# Antibody Fv mutations against diadenosine hexaphosphate hydrolase

Target, diadenosine hexaphosphate hydrolase from Bacillales: MRESKVWLAAGGIVVKGNEVLVVKKTYGGLKGKWSFPAGFVEPNETVDEAAVREVLEETGIVARVRQVAALRTGVIRKEISDNMIVFLMDYVEGDPQPQEGEIEIATFMPINDLLTDPLATEYIQIILPHIPTMSSYLVGESYVPDPIFGYSSYKIFT

Starting Fv, numbered sequentially along each chain: VH: EVQLVESGGGLVQPGGSLRLSCAASGFNIFFHSMHWVRQAPGKGLEWVASIGPFQEYISYADSVKGRFTISADTSKNTAYLQMNSLRAEDTAVYYCARGTGGGSVGVSSPTGLAYWGQGTLVTVSS VL: DIQMTQSPSSLSASVGDRVTITCRASQSIFSRVAWYQQKPGKAPKLLIYSTSILQSGVPSRFSGSRSGTDFTLTISSLQPEDFATYYCQQSRSYTPLTFGQGTKVEIK

All structures here are computer models, and every effect on binding is predicted from them rather than measured.

## Mutant 1: light-chain I53Q

The calculation rates light-chain I53Q, in CDR-L2, about level with the starting design, which remains the current lead. Isoleucine rests against target E42, P43 and N44, whereas glutamine makes a hydrogen bond to N44. Exchanging packing for a polar contact appears to be an even trade on this loop.

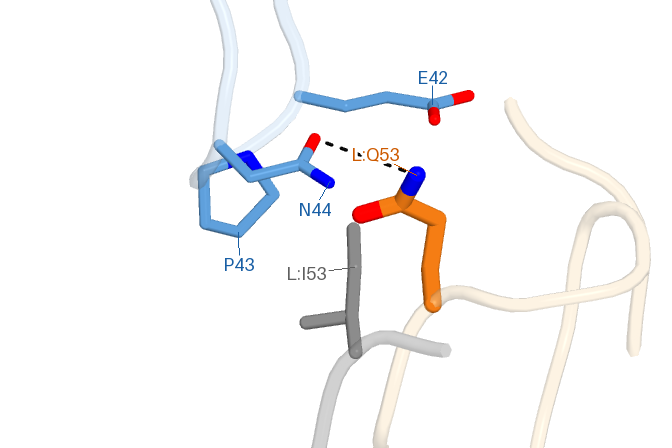
Light-chain I53Q beside target E42, P43 and N44, with the old side chain gray, the new one orange and target residues blue. Here and below, any dashes link polar atoms that lie close in one sampled model; some don't hold up in repeat predictions, and the text doesn't count them.

## Mutant 2: heavy-chain V105P/light-chain R92Y

Heavy-chain V105P/light-chain R92Y is strongly favored by the calculation and becomes the current lead. In CDR-H3, proline keeps valine's contact with target L30 and adds a backbone hydrogen bond to target R72. In CDR-L3, tyrosine lies against target Q99 as arginine does, and its backbone now bonds to that residue.

Nearby, light-chain S93 bonds to the backbone of target E100, and the light-chain Y94 backbone bonds to target E102, although heavy-chain S104 loses target F40 and R72. Proline may stiffen its loop in a useful shape while the aromatic ring helps seat CDR-L3, but their contributions cannot be separated.

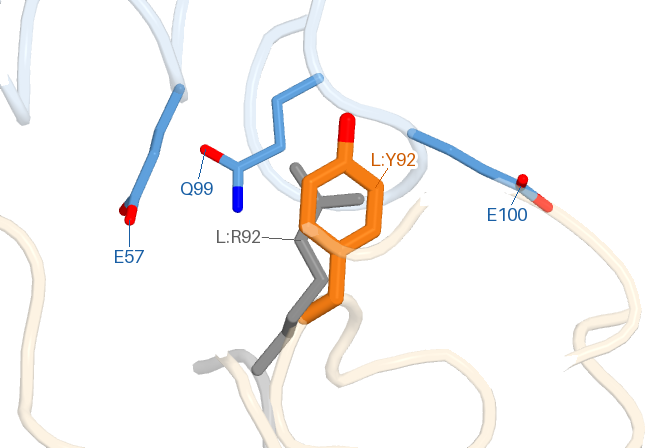
Light-chain R92Y with target E57, Q99 and E100.

## Mutant 3: light-chain Y94R

Adding light-chain Y94R in CDR-L3 is favored, and this mutant takes over as the current lead. Arginine preserves tyrosine's contact with target Y27 and its backbone hydrogen bond to target E102. It adds a hydrogen bond to Y27 and a salt bridge with E102, so a long, positive side chain plausibly suits this acidic loop.

Elsewhere, heavy-chain S104 recovers target F40 and R72, while heavy-chain N28, F30 and F31 give up contacts with target E79, R77 and W7, respectively.

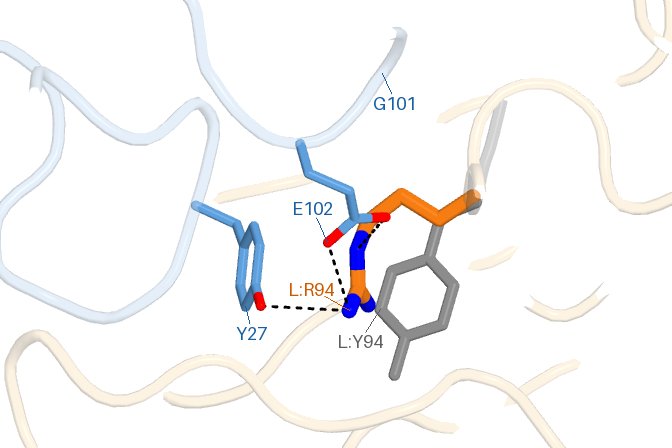
Light-chain Y94R with target Y27, G101 and E102.

## Mutant 4: heavy-chain R98K/G106Y

The CDR-H3 pair heavy-chain R98K/G106Y is disfavored relative to the current lead. Lysine retains arginine's salt bridge with target E3. Tyrosine reaches target L30, R72 and Y123, but glycine's backbone hydrogen bond to target K25 disappears. Glycine may permit a backbone shape that larger residues disturb, though the lysine could share the blame.

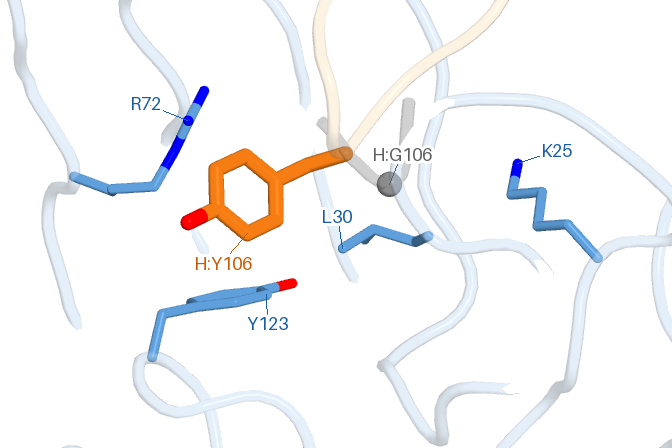
Heavy-chain G106Y among target K25, L30, R72 and Y123.

## Mutant 5: heavy-chain G106L/light-chain S56A

With heavy-chain G106L/light-chain S56A, the calculation disfavors the mutant, and neither mutation is kept. Alanine in CDR-L2 touches target M1 just as serine does. Leucine at heavy-chain 106 behaves like tyrosine, meeting target L30, R72 and Y123 at the expense of the bond to target K25. Added hydrophobic contact seems a poor substitute for that bond, although this mutation is again not isolated.

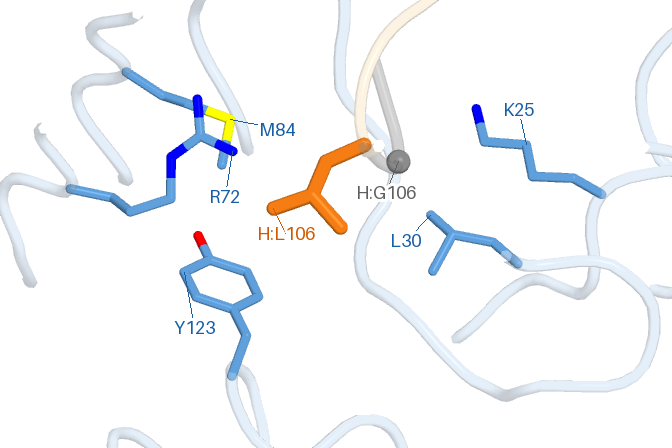
Heavy-chain G106L among target K25, L30, R72, M84 and Y123.

## Mutant 6: heavy-chain S108T

Heavy-chain S108T, which adds just a methyl group in CDR-H3, is disfavored by the calculation. Serine hydrogen-bonds to target K25, E58 and the A38 backbone. Threonine keeps the links to A38 and E58 and gains a backbone bond with target F40, but loses K25. Heavy-chain S104 also lets go of target F40 and R72. This polar site may be too closely fitted to accept a branched side chain without shifting the loop.

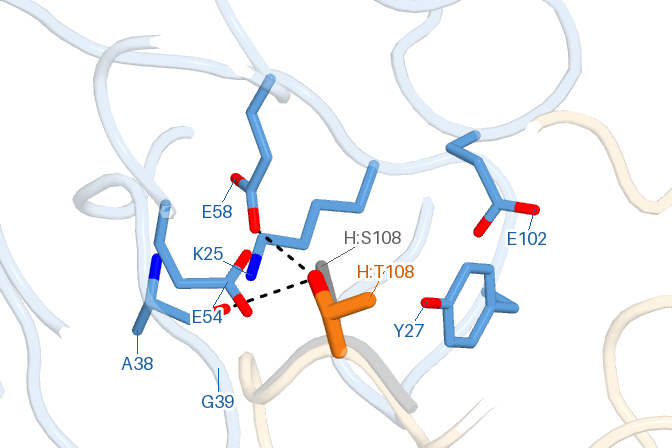
Heavy-chain S108T with target K25, Y27, A38, G39, E54, E58 and E102.

## Mutant 7: heavy-chain Y57D/S108E

Heavy-chain Y57D/S108E comes out disfavored, leaving the current lead in place. Aspartate in CDR-H2 maintains tyrosine's contact with target Y27 and adds a hydrogen bond to the target G28 backbone. Glutamate gives up serine's whole network with target K25, A38 and E58, and simply leans on Y27. That loss is the likelier cause, since a longer, negative side chain should fit poorly beside target E58.

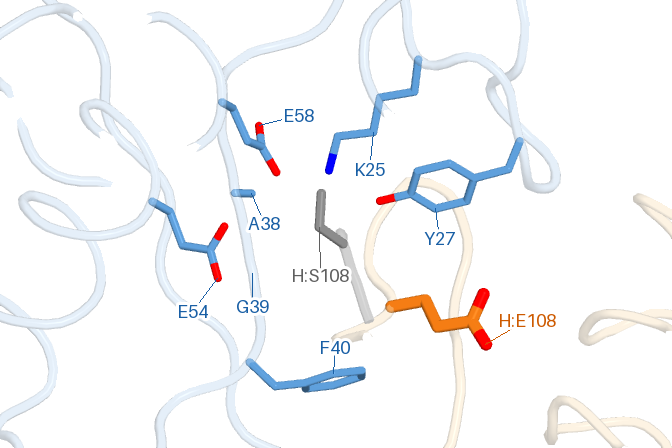
Heavy-chain S108E with target K25, Y27, A38, G39, F40, E54 and E58.

## Mutant 8: heavy-chain G103K

On its own, heavy-chain G103K in CDR-H3 is disfavored. Glycine only grazes target W7 and I76, and lysine does little more, also brushing target G29. Heavy-chain F54 loses contact with target G28 and G29, while CDR-H1 regains target W7, R77 and E79. These contacts do not clearly explain the result.

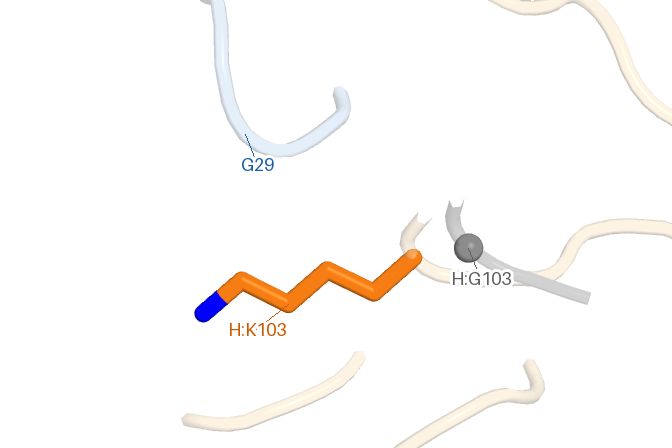
Heavy-chain G103K near target G29.

## Mutant 9: heavy-chain S104N/V107T

Heavy-chain S104N/V107T alters CDR-H3 in two places, and the calculation disfavors it. Serine sits against target W7 and F40 and hydrogen-bonds to target R72 and D82, whereas asparagine makes only glancing contacts. Valine fits against target A9, G39 and F40, and threonine replaces that packing with a backbone bond to F40. Either mutation could be costly, the first by breaking polar links and the second by putting a hydroxyl on a nonpolar patch.

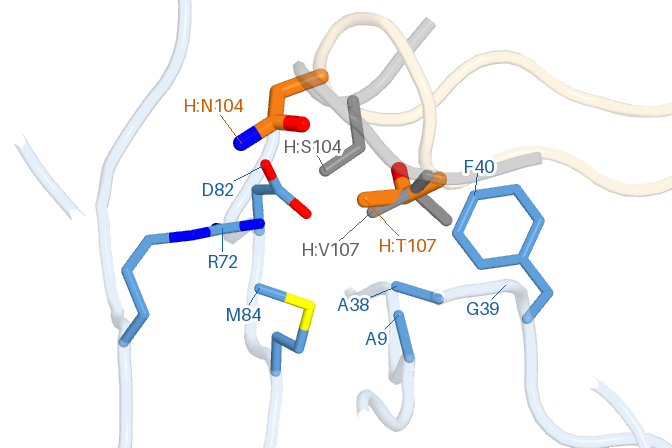
Heavy-chain S104N/V107T with target A9, A38, G39, F40, R72, D82 and M84.

## Mutant 10: heavy-chain S104D/light-chain S50L

Heavy-chain S104D/light-chain S50L is strongly disfavored by the calculation. Aspartate has only a backbone hydrogen bond to target R72, losing serine's contacts with target W7, F40 and D82. Its charge may be unwelcome near D82. In CDR-L2, leucine touches target E42 but cannot supply serine's hydrogen bond to it. Each mutation removes a hydroxyl from an acidic partner, and both may contribute to the large penalty.

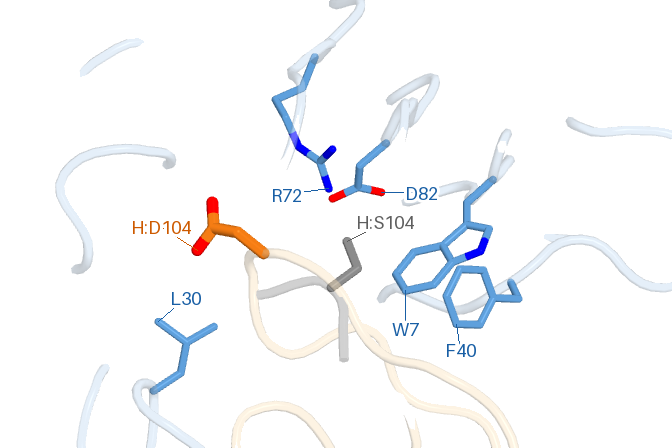
Heavy-chain S104D with target W7, L30, F40, R72 and D82.

## Mutant 11: heavy-chain S104W

The single mutation heavy-chain S104W is also disfavored. Tryptophan lies against target F40 and D82, but lacks serine's hydrogen bonds to target R72 and D82 and its contact with target W7. Since asparagine and aspartate also fail to reproduce that arrangement, the site seems to prefer a small hydroxyl side chain.

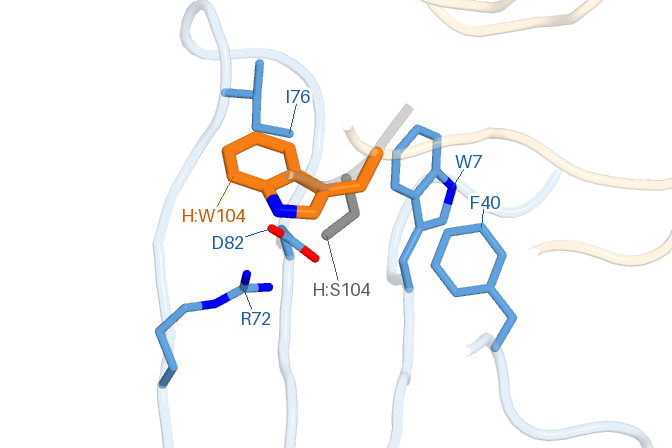
Heavy-chain S104W with target W7, F40, R72, I76 and D82.

## Mutant 12: light-chain Y92F

Light-chain Y92F is essentially neutral in the calculation, so the current lead keeps tyrosine. Phenylalanine preserves both the packing against target Q99 and the backbone hydrogen bond to it. Neither contact needs the tyrosine hydroxyl, which appears dispensable.

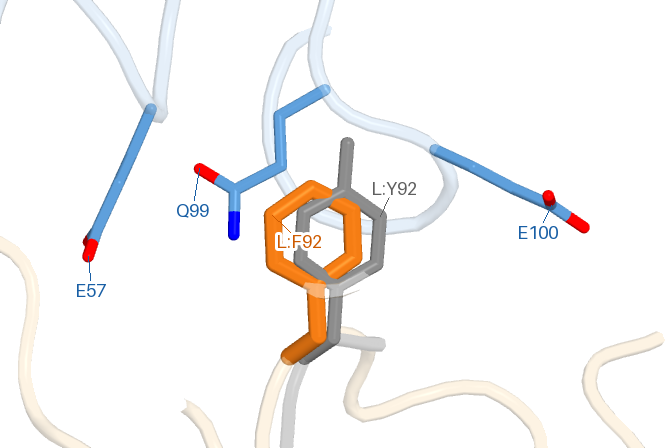
Light-chain Y92F with target E57, Q99 and E100.

## Mutant 13: heavy-chain G102E/G106D

Heavy-chain G102E/G106D puts acids in place of CDR-H3 glycines and is disfavored. Glutamate makes fuller contact with target W7 and F40, which glycine only skims. Aspartate meets target L30 and forms a salt bridge with target R72, but sits near the like charge of target D82 and loses the backbone bond to target K25. That bond is missing with every replacement of heavy-chain G106, suggesting a common cause, though charge repulsion or the glutamate may also matter here.

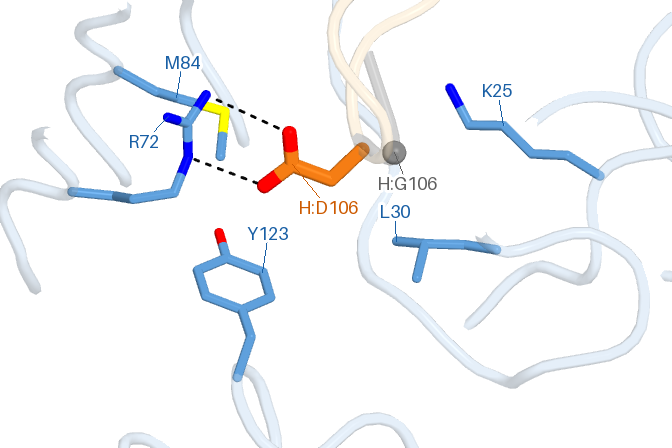
Heavy-chain G106D among target K25, L30, R72, M84 and Y123.

## Mutant 14: light-chain R32Y

Light-chain R32Y, in CDR-L1, is disfavored by a wide margin. Arginine forms salt bridges with target E42 and E57, despite the nearby positive charge of target R53. Tyrosine touches and hydrogen-bonds to E57 but offers no charge. Light-chain Y92, S93 and R94 also lose backbone-mediated bonds to target Q99, E100 and E102. The arginine therefore seems both to complement the acidic patch and to help hold CDR-L3 in position.

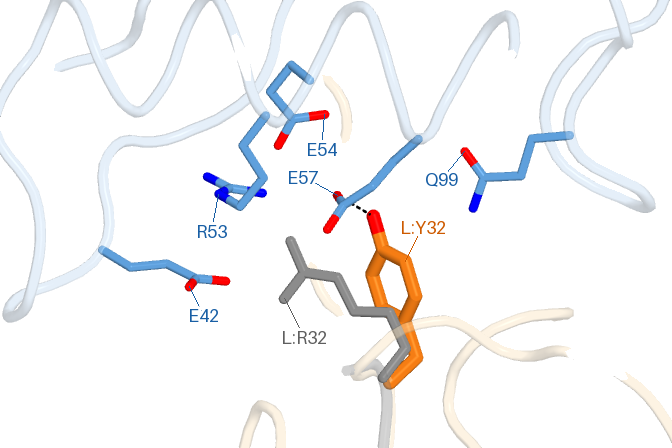
Light-chain R32Y with target E42, R53, E54, E57 and Q99.

## Final design: heavy-chain V105P with light-chain R92Y/Y94R

The best design carries the mutations of mutants 2 and 3, and the calculation strongly favors it over the start. Its interface is predicted with confidence.

Final sequence: VH: EVQLVESGGGLVQPGGSLRLSCAASGFNIFFHSMHWVRQAPGKGLEWVASIGPFQEYISYADSVKGRFTISADTSKNTAYLQMNSLRAEDTAVYYCARGTGGGSPGVSSPTGLAYWGQGTLVTVSS VL: DIQMTQSPSSLSASVGDRVTITCRASQSIFSRVAWYQQKPGKAPKLLIYSTSILQSGVPSRFSGSRSGTDFTLTISSLQPEDFATYYCQQSYSRTPLTFGQGTKVEIK

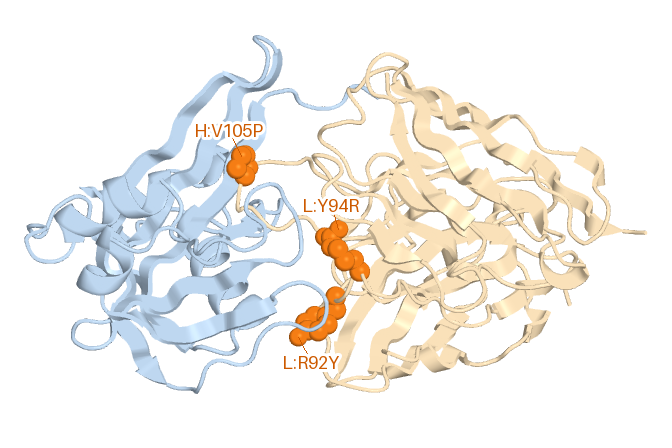
The whole final complex, with the target pale blue, the binder pale orange and side chains that differ from the start as orange spheres.

## What the predictions favor against this target

In the heavy chain, the predictions favor a CDR-H3 of compact residues with well-placed hydrogen bonds. Serine suits position 104, facing target R72 and D82, and position 108, facing target K25, A38 and E58. The evidence for the positions between them comes only from paired mutations. It points to proline at 105 against target L30, glycine at 106 for the backbone bond to target K25, and nonpolar valine at 107 against target A9, G39 and F40.

In the light chain, they favor positive charge opposite the target's glutamates: arginine at 32 for target E42 and E57, and at 94 for target E102. Tyrosine and phenylalanine serve about equally at light-chain 92, as do isoleucine and glutamine at 53, while the hydrogen-bonding serine at 50 is probably worth keeping.

The changes to avoid are removing the charge of light-chain R32 and adding bulk or charge at the CDR-H3 glycines and serines tested. Predicted binding falls in these mutants even when they gain new packing or a salt bridge.